# Reshaping a minibinder against NusB

Our target was the transcription antitermination protein NusB from Ferrovum.

Target sequence: MKSARRLAREGVVQGLYSWQMTGDTMAHISQHILSQNHMARADMPLMKSYLQGIHDAIEELNVFVAPYLDRDLDSVSPIEKSILWLAAYELRHSLDTPFRVIINEAVEIAKSFGATDGHKYINGVIDKMALDVRPKEVKLIKG

Starting binder sequence: QEEKIKELFEEYHDELEGYFKYAKKRLKKGKGTYKEFREILKEFLYNIFKYNGVKVSEKRLNELFEKVLNHFEQ

Predicted complex (target, then binder):
Amino acid sequence: MKSARRLAREGVVQGLYSWQMTGDTMAHISQHILSQNHMARADMPLMKSYLQGIHDAIEELNVFVAPYLDRDLDSVSPIEKSILWLAAYELRHSLDTPFRVIINEAVEIAKSFGATDGHKYINGVIDKMALDVRPKEVKLIKG
Amino acid sequence: QEEKIKELFEEYHDELEGYFKYAKKRLKKGKGTYKEFREILKEFLYNIFKYNGVKVSEKRLNELFEKVLNHFEQ
């Protein structure tokens, strides 16, 4: 059974995807996501905080993520972009969470949305981002 | 306090499990050391308690850490 935090992260990705498609407010997107039965156990404060934080920082996140991509950001699929935004946000703002946990969550979420081959791309991009943002932690593991 | 600790382990179980599976896979491949992975996991547990307002002694943190290790090693 998925944890409330895993469900919240899945909700964030779903919400960012919906925002890209519709342009709706984060409040309406959050309400819709939390109305789904499988989201009843989601960590609602975490999901809402992440959605709003990512939305508010979107231009900074785009600038941060872009150098690590093998293509233009506009050519990255909406689901992959949503996952990368979440991972980038967590790497920069959730320093108490190990980068490997952030990567593992991103990979599992990619699989949940049916992106089985896309998870290798996501993993590689996040590894590069982590090296620059968290060099001490990366050296401990990859050393 | 003990009830909150139990709730936190349930809340973070996917993150803890995912990390432990990753560590086992890396160790099987000869990448990294058991000591290094243990240090990161212990720090993660400390941060979970810290950011959720749970104060634990060093002794209690070590006890809880060993319980997490035993749970995922079995």
């Amino acid at each position: 059974m998925k944890s409330a935090r895993r469900l919240a992260r899945e909700g964030v990705v779903q919400g960012l995807y919906s925002w890209q498609m519709t342009g709706d407010t984060m409040a309406h997107i959050s309400q819709h996501i939390l109305s789904q039965n499988h989201m009843a156990r989601a960590d609602m404060p975490l999901m809402k905080s992440y959605l709003q934080g990512i939305h508010d920082a979107i231009e900074e996140l785009n600038v941060f993520v872009a150098p690590y991509l093998d293509r233009d950001l506009d050519s990255v699929s909406p689901i992959e972009k949503s996952i990368l935004w979440l991972a980038a946000y967590e790497l920069r703002h959730s320093l108490d969470t190990p980068f490997r946990v952030i990567i593992n969550e991103a990979v599992e979420i990619a699989k949940s949305f049916g992106a089985t081959d896309g998870h290798k791309y996501i993993n590689g991009v996040i590894d590069k981002m982590a090296l620059d943002v968290r060099p001490k932690e990366v050296k401990l593991i990859k050393g | 306090q003990e009830e909150k600790i139990k709730e936190l382990f349930e809340e973070y179980h996917d993150e803890l499990e995912g990390y432990f599976k990753y560590a086992k896979k890396r160790l099987k491949k000869g990448k990294g050391t058991y000591k290094e992975f243990r240090e990161i996991l212990k720090e993660f547990l400390y941060n979970i308690f810290k950011y959720n307002g749970v104060k634990v002694s060093e002794k209690r943190l070590n006890e809880l850490f060993e319980k997490v290790l035993n749970h995922f090693e079995q």

Every structure and binding outcome here was predicted by computation, and none was checked by experiment.

## 1. F44A

Benchmarked against the starting design, the F44A variant ranked far lower for predicted binding. In the binder's second helix, F44 had rested against the target's P98 and V101. With alanine there, the binder could not be placed reliably, which suggested that this sequence depended on the ring to cover that nonpolar patch. The start remained our working design.

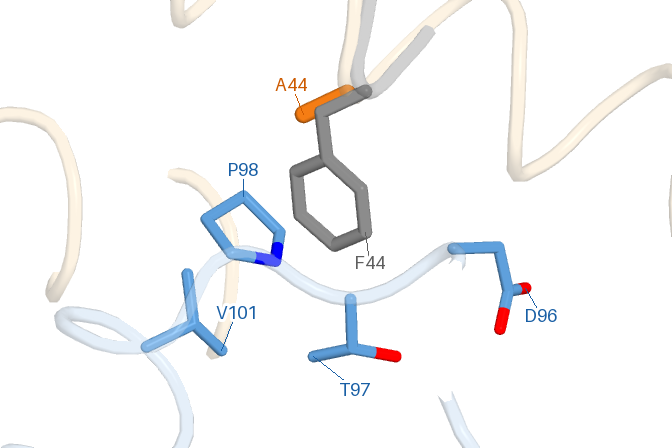
F44A overlaid on the earlier pose, with the old side chain gray, the new one orange, and target residues D96, T97, P98 and V101 blue. Dashes in these pictures mark polar contacts in a single prediction; the text counts only contacts that most of the models share.

## 2. G32I

Once G32I was in the sequence, predicted affinity was higher. This loop position only grazed the target's I141, whether as glycine or isoleucine. Elsewhere, binder Y19 gained packing against target P98, while binder F37, I40 and N47 lost contacts. Those shifts offered no clear explanation for the gain. G32I joined the working design.

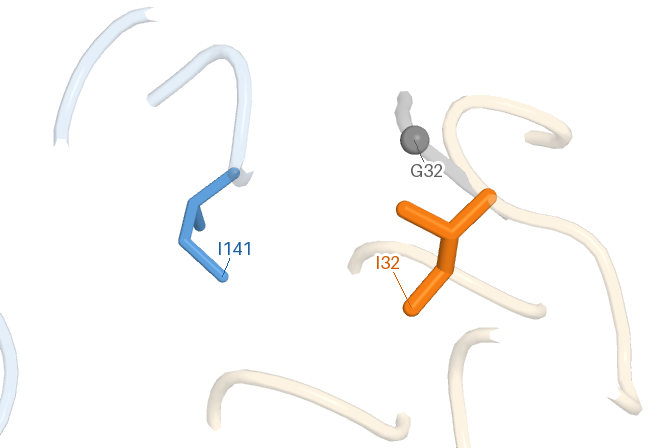
G32I beside the target's I141.

## 3. G18L+Y51A

The pair G18L+Y51A greatly weakened predicted affinity. G18, in the binder's first helix, had skimmed the target's N104, and Y51, in the second, had leaned on the target's D96. The variant gave no dependable binding arrangement. Crowding by leucine or loss of the tyrosine ring could have been responsible, but we could not separate the two. Neither mutation was kept.

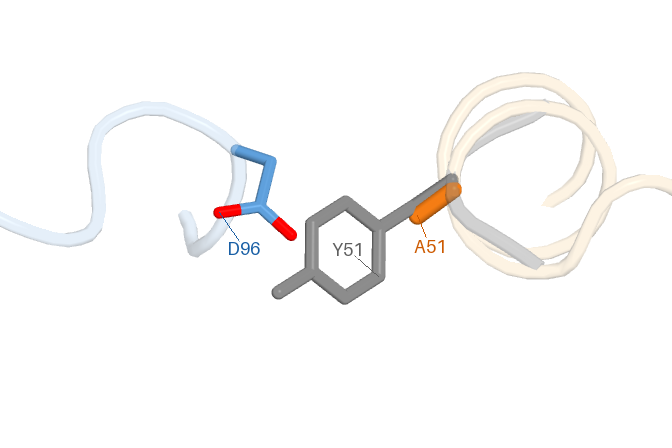
Y51A overlaid on the earlier pose, near the target's D96.

## 4. Y12T+E15R

Against the working design, Y12T+E15R ranked far lower for predicted binding. Both first-helix residues had packed against the target's R5. Binder E15 had also formed salt bridges with target R5 and R9 and touched V101 and E105.

No reliable complex emerged. Putting a positive charge opposite those arginines was a plausible cause, although shrinking the tyrosine might have contributed. The pair was dropped.

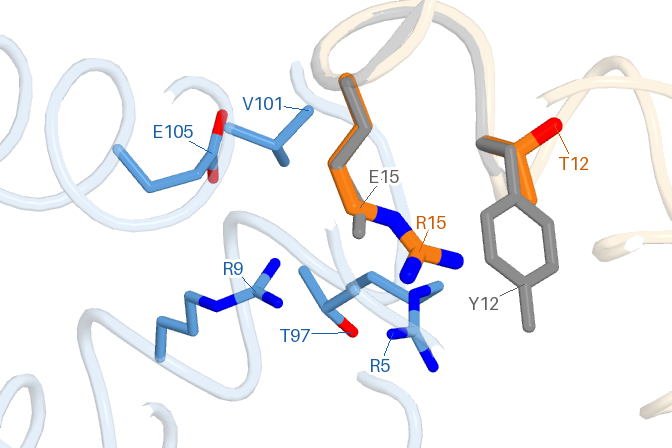
Y12T+E15R overlaid on the earlier pose, with target R5, R9, V101 and E105.

## 5. E11S

With E11S in place, computed affinity was much higher. In the first helix, binder E11 had packed against target R5 and hydrogen-bonded through its backbone to target S3, but its negative charge lay close to the target's D43.

Serine preserved the packing and the hydrogen bond without that charge, and binder E15 gained packing against target R9. The likely benefit was relief from repulsion at little cost to the useful contacts. E11S was carried forward.

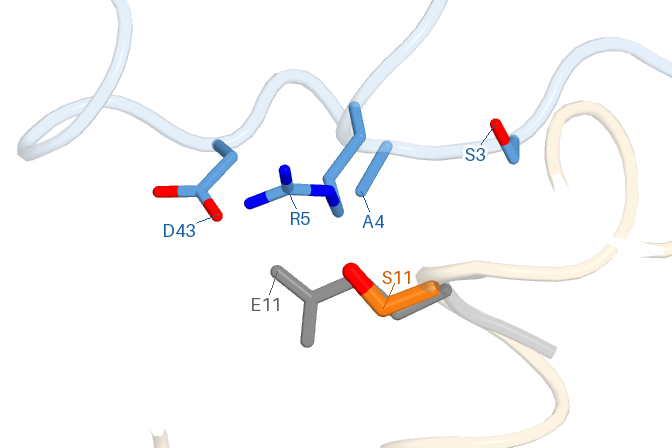
E11S among the target's S3, A4, R5 and D43.

## 6. F44A

F44A, now on the updated working design, sharply weakened predicted affinity. This time we had a complex to inspect. Where phenylalanine had covered target P98 and V101, alanine scarcely reached P98.

Binder Y51 picked up target L95, but binder S11 and D14 lost contacts with target S3, R5 and R6, and binder E15 sat near the like-charged target E105. Removing the ring appeared to disturb the neighboring helix too. F44 stayed.

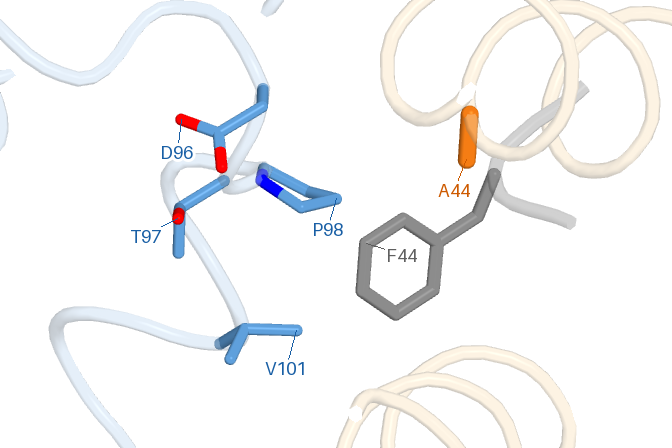
F44A facing the target's D96, T97, P98 and V101.

## 7. Y19V+N47T

Compared with the working design, Y19V+N47T ranked far lower for modelled binding. From the first helix, Y19 had spanned target P98, R100 and V101, whereas valine merely brushed V101 and N104. Binder E15 also lost its packing against target R9.

In the second helix, position 47 had only glancing contact with target D96 before and after. That made the short valine the likelier culprit, though the step did not isolate it. Both mutations were set aside.

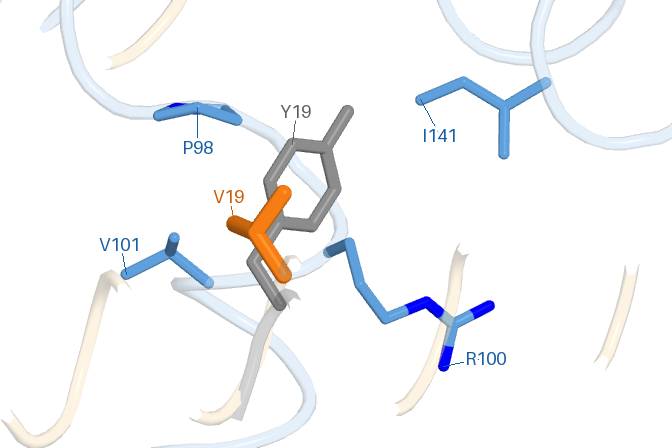
Y19V with the target's P98, R100, V101 and I141.

## 8. R26F

Once R26F was introduced, expected affinity was lower. R26, late in the binder's first helix, had hydrogen-bonded to the backbone of target I141. Phenylalanine had no side-chain donor and hardly met that residue, so it probably gave up a polar contact for very little packing. The working design kept arginine.

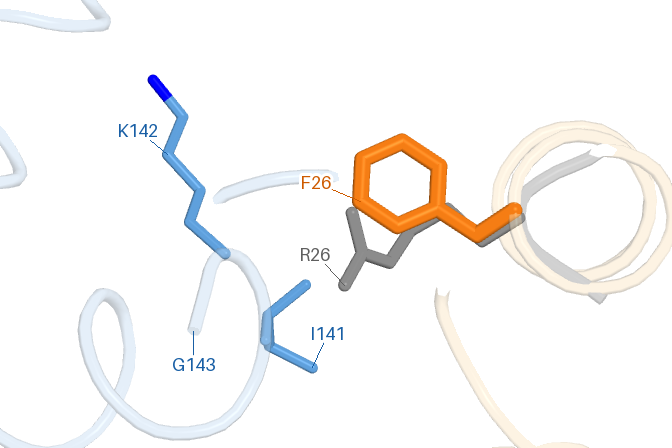
R26F near the target's I141, K142 and G143.

## 9. Y19L

Y19L left predicted affinity about where it was. Leucine lost the tyrosine's contact with target P98 but still lay against R100 and V101, which the valine in step 7 had not managed. Apparently, sufficient nonpolar reach mattered more here than an aromatic ring or a hydroxyl. With no clear gain, Y19 remained.

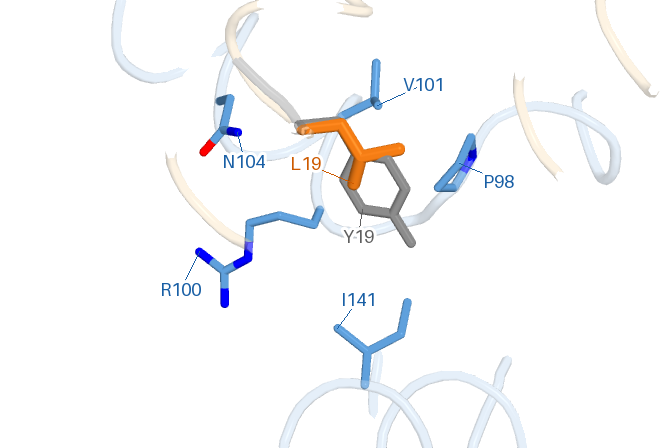
Y19L beside the target's P98, R100, V101, N104 and I141.

## 10. A23L+F44A

Benchmarked against the working design, A23L+F44A ranked higher for predicted binding. Position 23, in the first helix, made no lasting target contact as either residue, and A44 again only grazed target P98. Binder Y12 gained packing and a hydrogen bond with target D96. Meanwhile, binder S11 and D14 lost contacts around target S3 and R5, and binder E15 neared target E105.

In step 6, F44A alone had fared far worse on this same background, so A23L made the difference. Perhaps leucine altered how the binder's helices packed together, but the contacts did not establish that. Both mutations entered the working design.

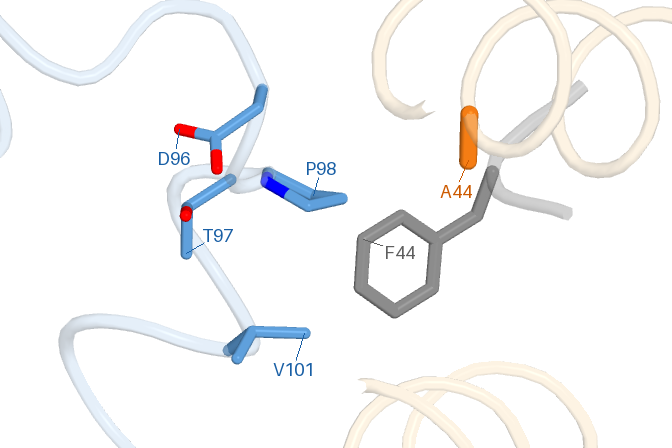
F44A with the target's D96, T97, P98 and V101.

## 11. E15L

With E15L in the sequence, predicted affinity was far lower. The binder's glutamate had bridged to target R5 and R9 while packing against R5 and V101. Leucine offered nonpolar bulk and removed the like charge near target E105, yet the binder could no longer be positioned with confidence. The salt bridges seemed to be worth much more than any repulsion that came with them. E15 was retained.

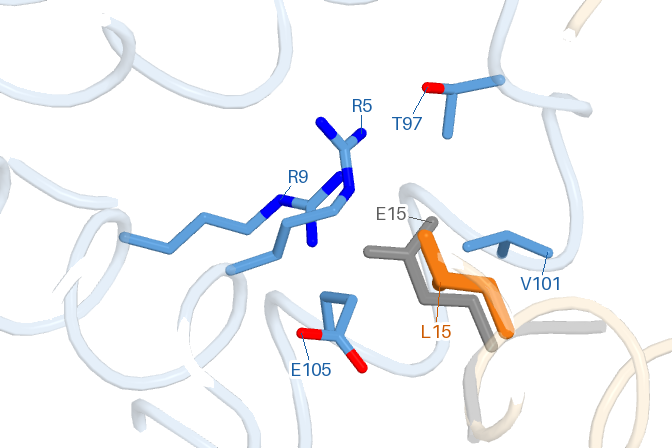
E15L overlaid on the earlier pose, with target R5, R9, V101 and E105.

## 12. Y12R

Y12R left modelled affinity essentially unchanged. This first-helix tyrosine had packed against and hydrogen-bonded to target R5 and D96. Arginine still packed against R5 and made a salt bridge with D96, which also gained a hydrogen bond from binder N52. However, the new positive charge sat beside that of target R5, so gains and costs may have cancelled. Y12 stayed.

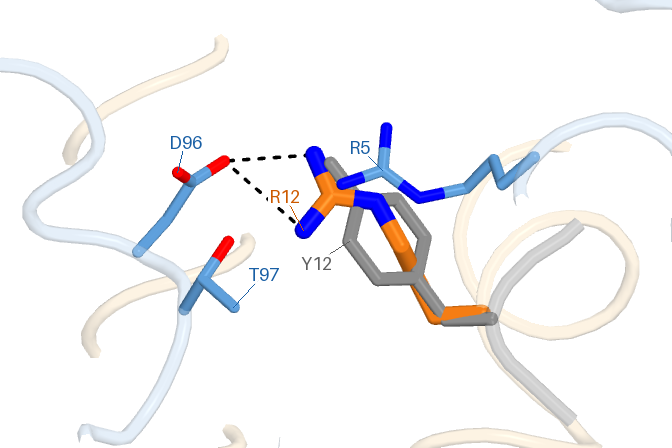
Y12R near the target's R5, D96 and T97.

## 13. Y22D

Set against the working design, Y22D ranked far lower for predicted binding. In the first helix, Y22 had lain against target R100 and I141. Aspartate exchanged that packing for a salt bridge with R100, and binder R26 now sat near the same positive target residue.

Why was a new salt bridge not enough? Exposed charges compete with water for their partners, and this pairing probably could not repay the loss of a broad aromatic surface. The tyrosine was kept.

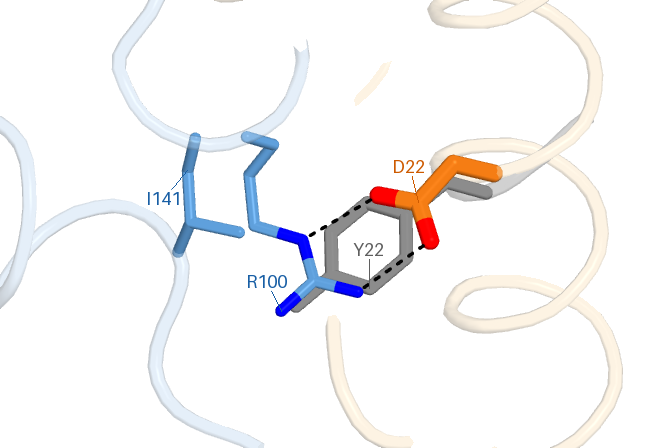
Y22D beside the target's R100 and I141.

## 14. D14N

Once D14N was in place, computed affinity was about the same. By now, this first-helix aspartate only skimmed target M1 and S3. Asparagine, similar in size but neutral, packed against S3 without a clear benefit, suggesting that the charge mattered little in this background. The working design retained D14.

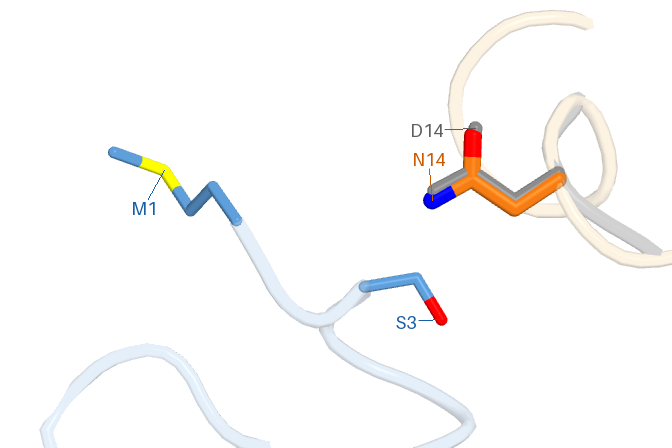
D14N next to the target's M1 and S3.

## 15. G18I+I40G

G18I+I40G improved predicted affinity. In the first helix, isoleucine reached target N104, where glycine had made no stable contact. In the second, the new glycine gave up most of I40's contact with target L140 and I141.

Contacts around the target's C-terminus also rearranged. Binder Y22 and R26 lost packing against I141, while binder L23 gained it. Y22 hydrogen-bonded to the backbone of target G143, and binder E36 settled against target K142. The added packing, the room left by glycine, or both could have helped. The two mutations went forward together.

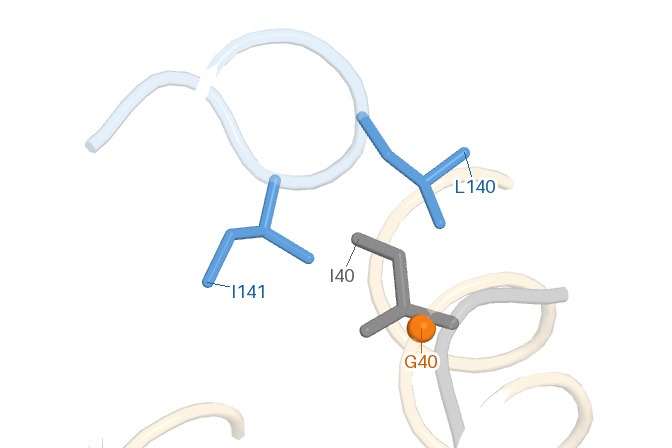
I40G beside the target's L140 and I141.

## 16. E15R

Relative to the working design, E15R ranked far lower for predicted binding. Binder E15 had still been paired with target R5 and R9, and reversing its charge left no trustworthy complex. Unlike in step 4, no second mutation clouded the reading. Together with E15L, this pointed to a need for negative charge opposite those arginines. E15 stayed.

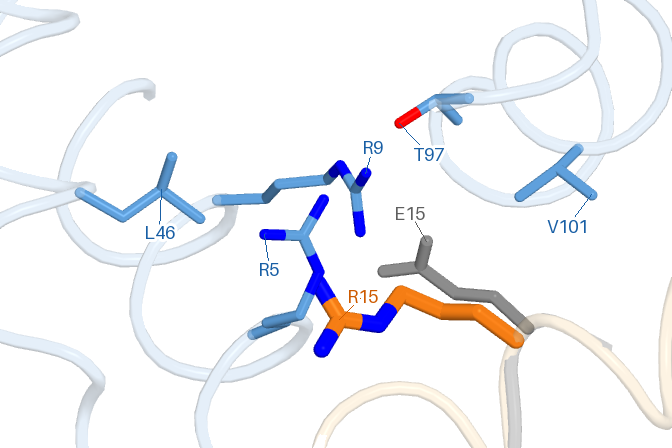
E15R overlaid on the earlier pose, with target R5, R9, T97 and V101.

## 17. K31D

With K31D in the sequence, expected affinity was lower. The binder's loop lysine had only brushed target K142, and aspartate formed no steady contact despite its complementary charge. Binder I18 gained packing against target V101, but binder Y19 lost it. Binder D14 also lost packing against target S3, and binder Y22 lost its hydrogen bond to target R100. The cost may therefore have been indirect. K31D was discarded.

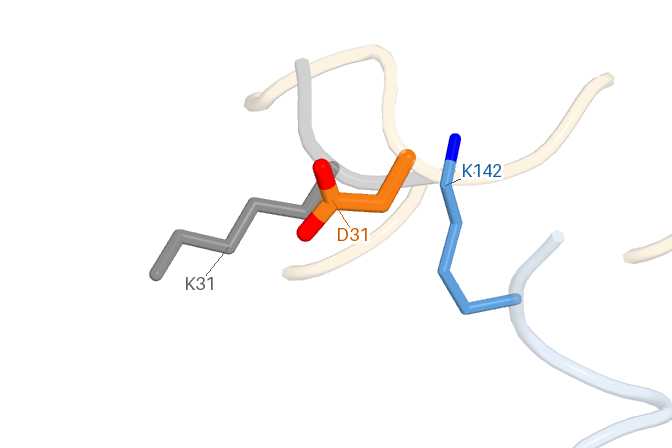
K31D near the target's K142.

## The design and what the predictions favored

The best design overall came from step 15. It carried E11S+G18I+A23L+G32I+I40G+F44A, had a confidently modelled interface, and ranked far above the start for predicted binding.

Final binder sequence: QEEKIKELFESYHDELEIYFKYLKKRLKKGKITYKEFREGLKEALYNIFKYNGVKVSEKRLNELFEKVLNHFEQ

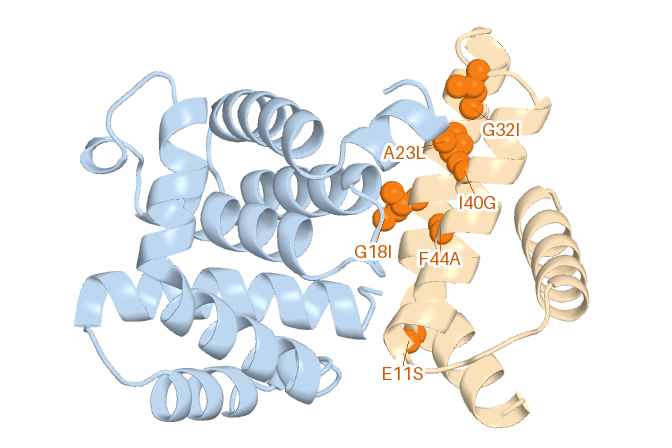
The whole final complex, with the target pale blue, the binder pale orange, and side chains that differ from the start as orange spheres.

So what did NusB want from a binder? Most clearly, the predictions favored glutamate at binder position 15, facing target R5 and R9. Along the same helix, they favored substantial packing groups: tyrosine or leucine at 19 against target R100 and V101, and tyrosine at 22 against R100. A small, neutral serine suited position 11, where glutamate had faced target D43. Positions 12 and 14 were more forgiving, accepting arginine and asparagine respectively.

At the target's C-terminus, the predictions favored a hydrogen-bond donor, arginine, at binder position 26. Binder L23, E36 and E43 also met target I141, K142 and L140, respectively. Elsewhere, binder I18 met target N104 and binder Y51 met target L95 and D96, though none of these supporting contacts was tested alone.

The changes to avoid, on these predictions, were removing or reversing the charge at binder position 15, putting an acid at 11, 22 or 31, and probably shortening 19 to valine. Trimming the second helix was favored only alongside added bulk on the first: F44A with A23L, and I40G with G18I.